Side-chain changes in a nanobody against a DjlA domain protein

The target is a co-chaperone DjlA N-terminal domain-containing protein from Cytophagales.

Target sequence: MYSPDVSLGIGSVVYALTKVDGRLQREEMQTVKEVFVDEPHGDLALYSFFLRENVNESVEDAYTFGMRRLLDKRAELNEPLKKRFIDILIRVARAHDTVSREERELIQRFTDQIQRL

Starting nanobody, numbered sequentially along the chain: EVQLVESGGGLVQAGGSLRLSCAASGFTSSILLMDWYRQAPGKQRVVVASIFSDGATKYSNSVKGRFTISRDNAKNTVYLQMNSLKPEDTAVYYCAALLLTSSSQLGDYWGQGTQVTVSS

Predicted structure:
């Protein structure tokens, strides 16, 4: 269980991941919906994602916003939750056949930052 | 040292079955993703099956319904059950893993490959 702010944060980070190497694909969209269906406040994560998609927010702005939300709620981020968020990013990145270098670098950046919290 | 060792390849007649194994060792952290790739002669290496840390699976369209990826966490081993084999499945099959190391670094690791040959 985690608060709504954490959901808004991870939704924004997932948006940044789907944007990092260009065009959002239908398979990525479906996967984004699937990974959040059973998460706490999954509707807010999806809202955060689609809000940014609708305005074509930059990768850096979305990532920075998402990480700030998670940082503000670091007391809620235990090790299983951190791993689950990394798993979500990998699942979304593999919605196509391969993980791009840009996606890999963003996931590595996220992993480094989340483990320091 | 992280090592992935494939086994189970060989020669099989069309319509037959094989089970590939990939034993992973030498790590103290989490496996985030295990893949089976294949490389046919003169072709690029492509992913055919994946299993994620939560147990979700994904298959390429060319093998969907015929191949099954599974995992035995107690043995740190991933399997590829290959049924209804076709000559087009002839390739070197590689196991690949995405790991999160104890120092929080994402690492890709590859096995040496195992040959699968499907005769008509």
């Amino acid at each position: 269980m985690y608060s709504p702010d954490v959901s808004l944060g991870i939704g924004s980070v997932v948006y940044a991941l789907t944007k990092v190497d260009g065009r959002l694909q239908r398979e990525e969209m479906q996967t984004v919906k699937e990974v959040f269906v059973d998460e706490p406040h999954g509707d807010l994560a999806l809202y955060s994602f689609f809000l940014r998609e609708n305005v074509n927010e930059s990768v850096e702005d979305a990532y920075t916003f998402g990480m700030r939300r998670l940082l503000d709620k670091r007391a809620e981020l235990n090790e299983p939750l951190k791993k689950r968020f990394i798993d979500i990013l990998i699942r979304v990145a593999r919605a196509h056949d391969t993980v791009s270098r840009e996606e890999r670098e963003l996931i590595q950046r996220f992993t480094d930052q989340i483990q320091r919290l | 040292e992280v090592q992935l060792v494939e086994s189970g390849g060989g020669l099989v007649q069309a319509g037959g079955s094989l089970r590939l194994s990939c034993a992973a060792s030498g790590f103290t952290s989490s496996i985030l993703l295990m893949d089976w790739y294949r490389q046919a002669p003169g072709k690029q290496r492509v992913v055919v099956a994946s299993i994620f840390s939560d147990g979700a699976t994904k298959y390429s369209n060319s093998v969907k319904g015929r191949f099954t990826i599974s995992r035995d966490n107690a043995k740190n081993t991933v399997y590829l059950q290959m049924n209804s084999l076709k000559p087009e499945d002839t390739a070197v099959y590689y196991c690949a893993a995405l790991l999160l190391t104890s120092s929080s670094q994402l690492g890709d690791y590859w096995g040496q490959g195992t040959q699968v040959t499907v005769s008509s």

All structures and binding effects here are computed predictions, and none comes from an experiment.

The first variant, Q105→S in the nanobody's CDR3, is predicted to bind far worse than the starting design. Q105 forms a hydrogen bond with target D112, whereas the serine variant cannot be placed reliably on the target. Serine is polar too, but may be too short to span the gap. The starting sequence remains the working design.

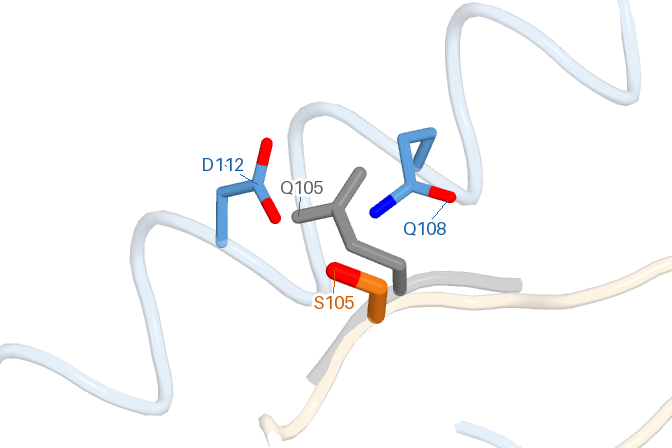
Binder Q105→S near target Q108 and D112, with the old side chain in gray, the new one in orange and target residues in blue. Here and below, any dashes link polar atoms that lie close in one sampled model; the text follows the consensus of the predictions, so the two can differ.

Q105→N is far inferior by the score. Asparagine retains the amide that bonds to target D112 but is one methylene shorter, and no dependable complex emerges. Taken with serine, this suggests that polarity alone is insufficient and that glutamine's length matters.

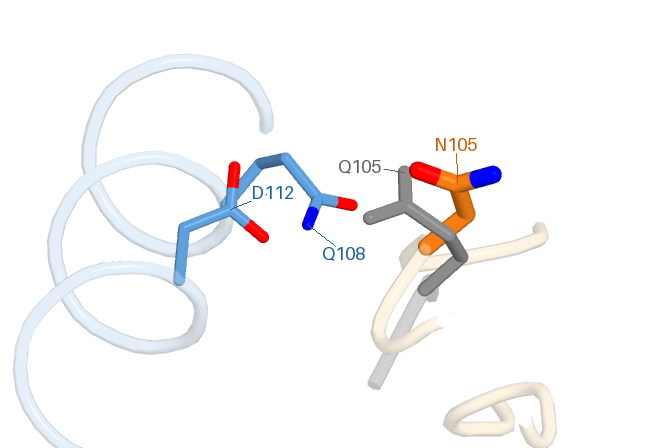
Binder Q105→N beside target Q108 and D112.

D108→E, also in CDR3, leaves the score about the same and is not adopted. Aspartate and glutamate each form a salt bridge with target R104. The long, flexible arginine can probably accommodate either length of acidic partner.

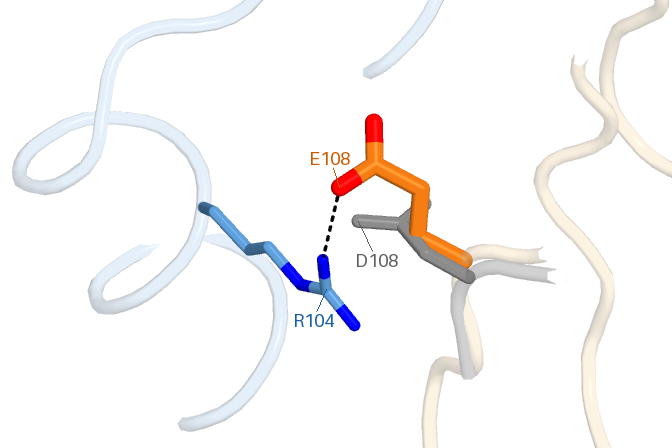
Binder D108→E with target R104.

The calculation strongly disfavors L106→Y. This CDR3 leucine lies against target I107 and Q108, and a backbone hydrogen bond also links it to Q108. With tyrosine, the binding mode is uncertain. The larger ring may be hard to accommodate in the loop as it stands at this stage.

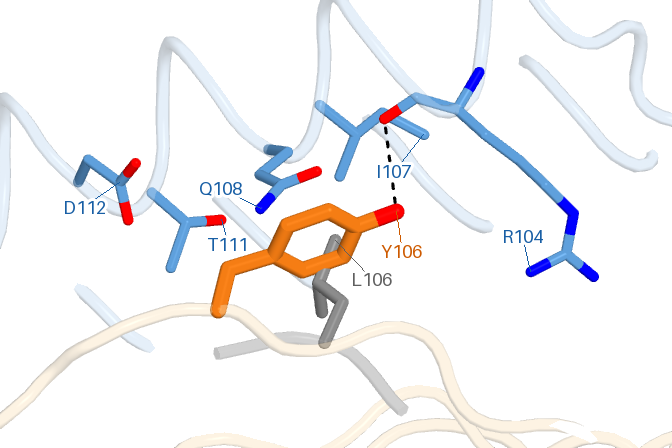
Binder L106→Y among target R104, I107, Q108, T111 and D112.

With F52→Q in CDR2, predicted binding is much worse. The phenylalanine rests on target I90, R91 and R94, while glutamine yields no convincing arrangement of the two proteins. An aromatic ring can cover both an isoleucine and the hydrocarbon stems of arginines, and a flexible amide is probably a poor substitute for that broad surface.

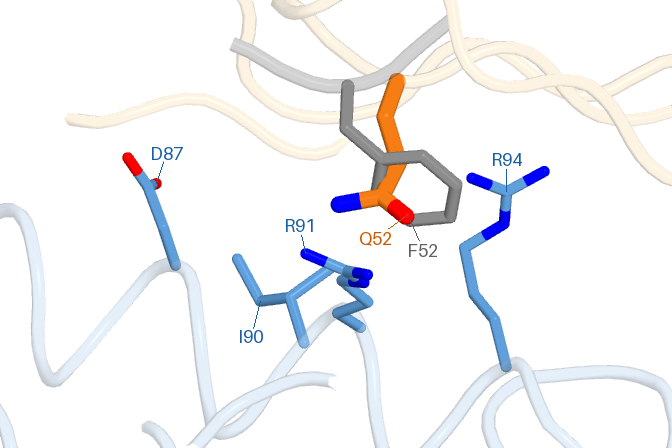
Binder F52→Q with target D87, I90, R91 and R94.

G107→A in CDR3 is superior by the score and becomes the working design. Alanine, like glycine, only grazes target R104, but neighboring binder L106 now packs against that arginine. The benefit may therefore be indirect: alanine permits fewer backbone conformations and could steady the loop in a useful shape.

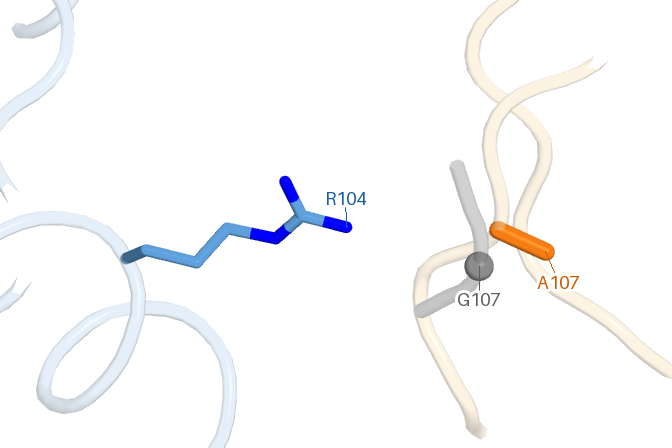
Binder G107→A next to target R104.

Against this new working design, L106→D is predicted to bind far worse. Leucine packs against target R104, I107 and Q108, with backbone hydrogen bonds to R104 and Q108. The aspartate variant has no reliable placement. A short, charged side chain offers little nonpolar surface and is costly to remove from water, which plausibly explains the loss.

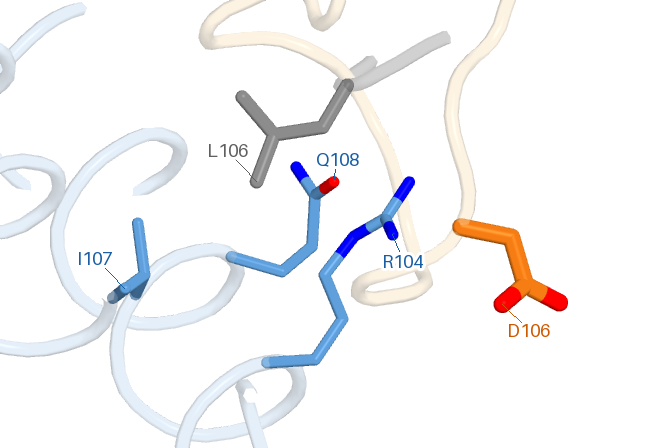
Binder L106→D laid onto the earlier design's pose, with target R104, I107 and Q108.

L33→E in CDR1 is heavily disfavored by the calculation. L33 sits against target I90 and R94, and with glutamate the complex becomes doubtful. An acid might seem a good match for that arginine, but binder D35 already forms a salt bridge with it. The leucine's nonpolar packing is probably worth more than an added polar group.

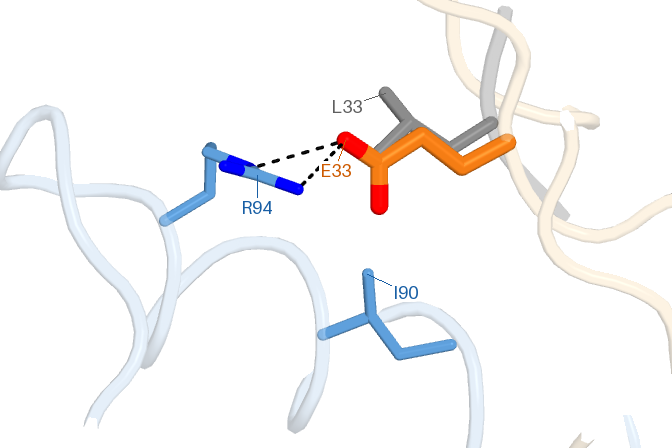
Binder L33→E facing target I90 and R94.

The CDR3 mutation L98→E is far inferior by the score. L98 is another of the binder residues gathered around target I90, and glutamate leaves no trustworthy model of the interface. Isoleucine cannot compensate a charge, so the likely cost is a carboxylate forced into a hydrophobic cluster.

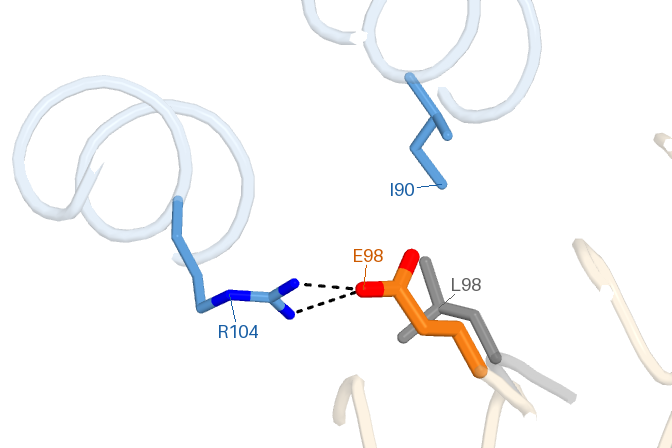
Binder L98→E near target I90 and R104.

For S50→R in CDR2, the prediction is much worse binding. The small serine forms a hydrogen bond with target R94, whereas the arginine variant finds no well-defined position on the target. Crowding and repulsion between positive charges are both plausible causes, and this mutation cannot separate them.

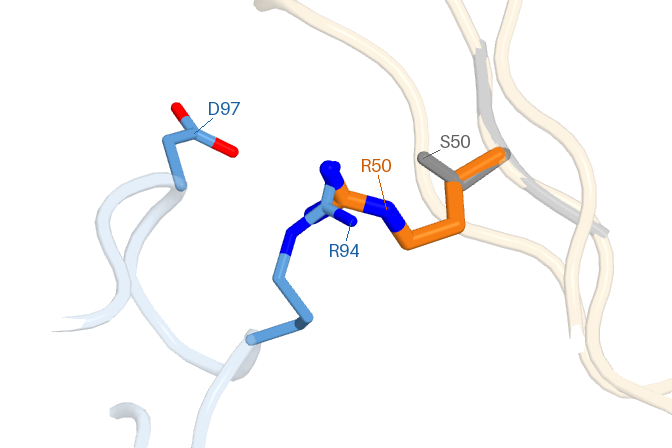
Binder S50→R superimposed on the earlier design's pose, with target R94 and D97.

L32→M in CDR1 is roughly level with the working design by the score. Leucine touches target I90, and methionine extends this contact to target I86 and D87. Meanwhile, binder L106 loses its packing against target R104. The gain and loss may offset each other, and leucine stays.

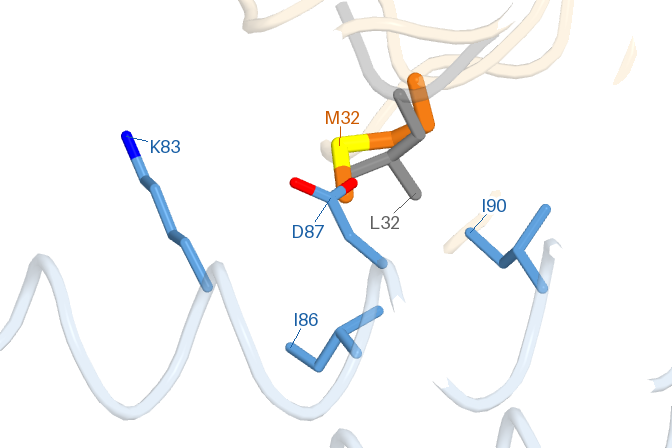
Binder L32→M alongside target K83, I86, D87 and I90.

The calculation disfavors L100→S by a wide margin. In the working design this CDR3 leucine leans on target T111, but with serine the docking is unreliable. Threonine has a methyl group as well as a hydroxyl, and serine is probably too small and polar to cover it as leucine does.

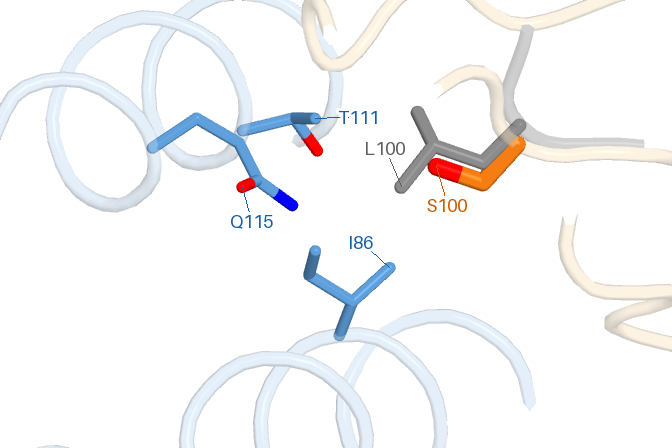
Binder L100→S overlaid on the earlier design's pose, with target I86, T111 and Q115.

K58→S in CDR2 is predicted to bind far worse. Lysine lies against target A95 and donates a hydrogen bond to its backbone, combining a long hydrocarbon stem with a polar tip. Serine probably lacks the reach for either role, although its complex is too uncertain to show this directly.

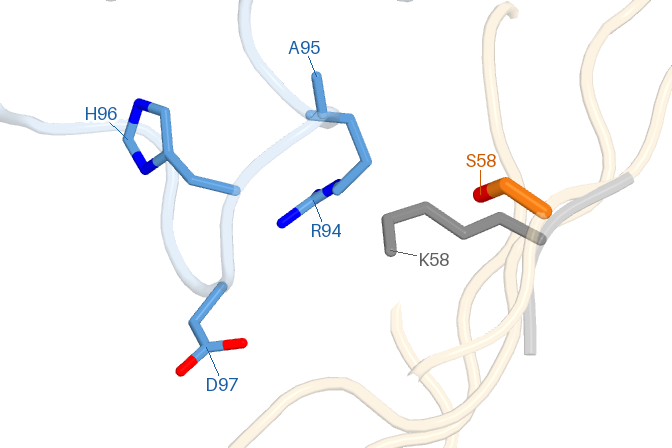
Binder K58→S near target R94, A95, H96 and D97.

By the score, L33→Q is greatly inferior. Leucine's packing against target I90 and R94 gives way to an unresolved binding mode. Because neutral glutamine is disfavored along with glutamate, negative charge alone cannot be the explanation. Loss of a hydrophobic side chain fits both results.

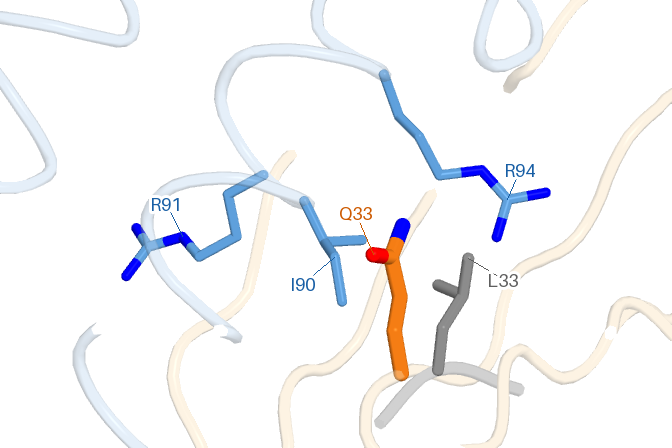
Binder L33→Q with target I90, R91 and R94.

L99→A in CDR3 is strongly favored by the calculation and joins G107→A in the working design. Neither leucine nor alanine makes a persistent contact with the target here, and binder S104 actually loses its packing against target Q115. The contacts do not explain the gain. An effect on the loop's own shape is possible, but that is conjecture.

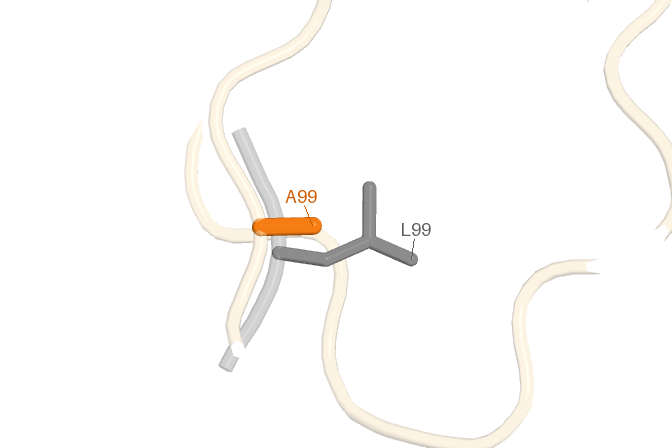
Binder L99→A, with no target residue close enough to be drawn.

D54→S in CDR2 is predicted to bind better and is carried forward as well. Aspartate's salt bridge to target R91 is replaced by side-chain and backbone hydrogen bonding to target D87. Binder S53 gains a backbone hydrogen bond with the same D87, and binder S30 gains a hydrogen bond to target K83. Binder K58 exchanges its bond to the backbone of target A95 for a salt bridge with target D97. Removing a negative charge near target D87 may let the loop settle against the helix, outweighing the lost ion pair.

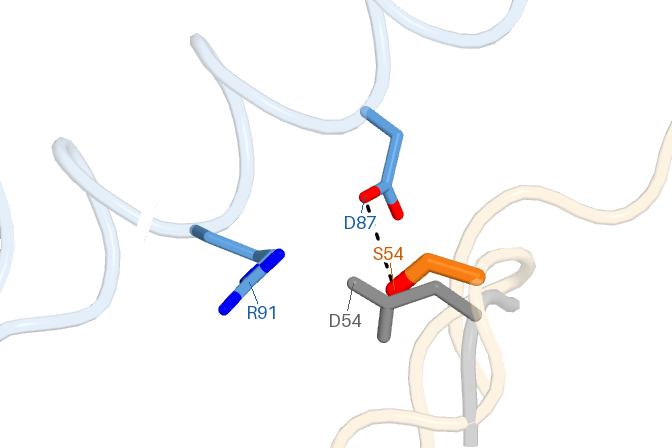
Binder D54→S with target D87 and R91.

Q105→S, now made in the working design carrying D54→S/L99→A/G107→A, is far inferior by the score. Here glutamine only brushes target Q108 and D112, and serine keeps just the faint contact with Q108. The result agrees with the earlier preference for the longer side chain, but such marginal contacts do not explain the size of the loss.

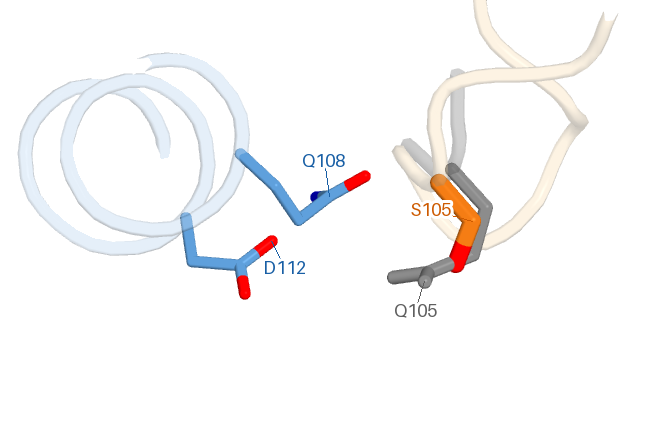
Binder Q105→S in the updated design, near target Q108 and D112.

The CDR2 mutation S53→K is sharply disfavored by the calculation. Serine is tied to target D87 through side-chain and backbone hydrogen bonds. Lysine makes no lasting target contact, and the nanobody sits differently on the target. Although its charge complements aspartate, lysine is probably too long for this close-fitting site.

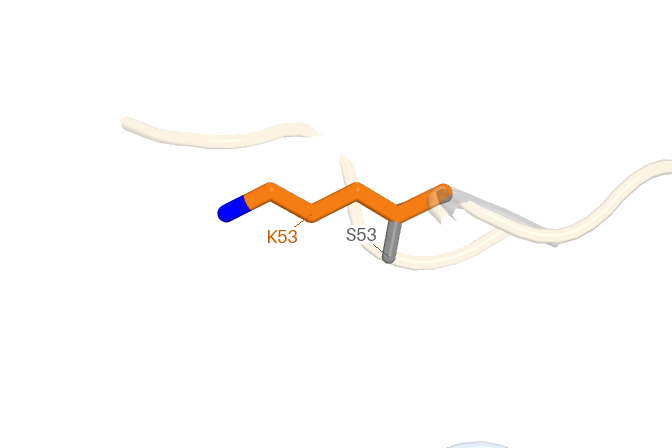
Binder S53→K, with the old binder laid onto the new pose and no target residue near enough to be drawn.

L106→Y, repeated in the present working design, is predicted to bind about equally well and is not kept. Tyrosine preserves the packing against target I107 and Q108 and the backbone bond to Q108, and adds packing and a hydrogen bond with target T111. It gives up leucine's contacts with target R104, while binder L32 loses contact with target I86. These changes may balance. Since the same mutation is strongly disfavored in the starting design, tolerance for the ring appears to depend on the rest of the binder.

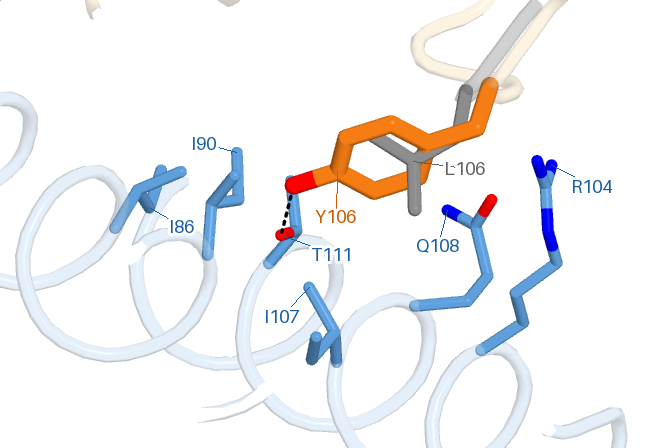
Binder L106→Y with target I86, I90, R104, I107, Q108 and T111.

The best design overall carries D54→S/L99→A/G107→A. It is predicted to bind far better than the start, and its interface is modelled with confidence.

Final sequence: EVQLVESGGGLVQAGGSLRLSCAASGFTSSILLMDWYRQAPGKQRVVVASIFSSGATKYSNSVKGRFTISRDNAKNTVYLQMNSLKPEDTAVYYCAALALTSSSQLADYWGQGTQVTVSS

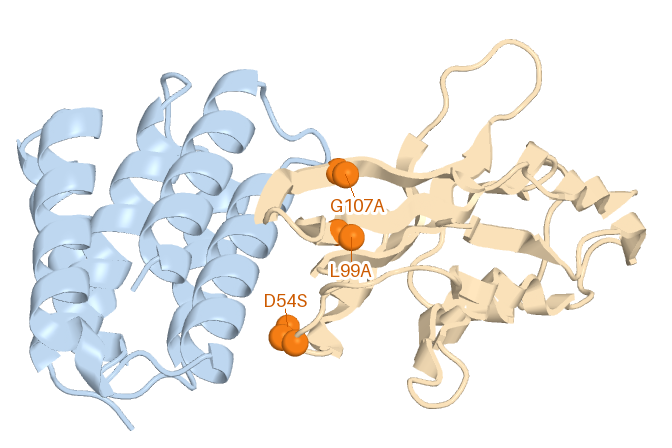
The whole final complex, with the target in pale blue, the binder in pale orange and side chains that differ from the start as orange spheres.

Against this target, the predictions favor hydrophobic cover for the helical surface around target I90, supplied by binder L32, L33, F52 and L98. Methionine is tolerated at binder position 32, but the polar or charged replacements tried at 33, 52 and 98 are strongly disfavored. On the target helix running from R104 through T111, binder L100 and L106 appear to need substantial packing surface. Serine at 100 and aspartate at 106 are to be avoided, and tyrosine at 106 is tolerated only in the later design.

Around this packing, the predictions favor polar groups of suitable length. Binder positions 50, 53 and 54 do best with small serines, the first facing target R94 and the others target D87, and the long basic residues tried at 50 and 53 are disfavored. Binder K58, reaching target A95 and D97, and binder Q105, near target D112, fare poorly when shortened. Either acid at binder position 108 pairs with target R104, while binder D35 pairs with target R94 in the model but is untested by mutation. Within CDR3, the calculation favors alanine at 99 and 107, where it has little or no contact with the target and may instead help position the residues that carry the interface.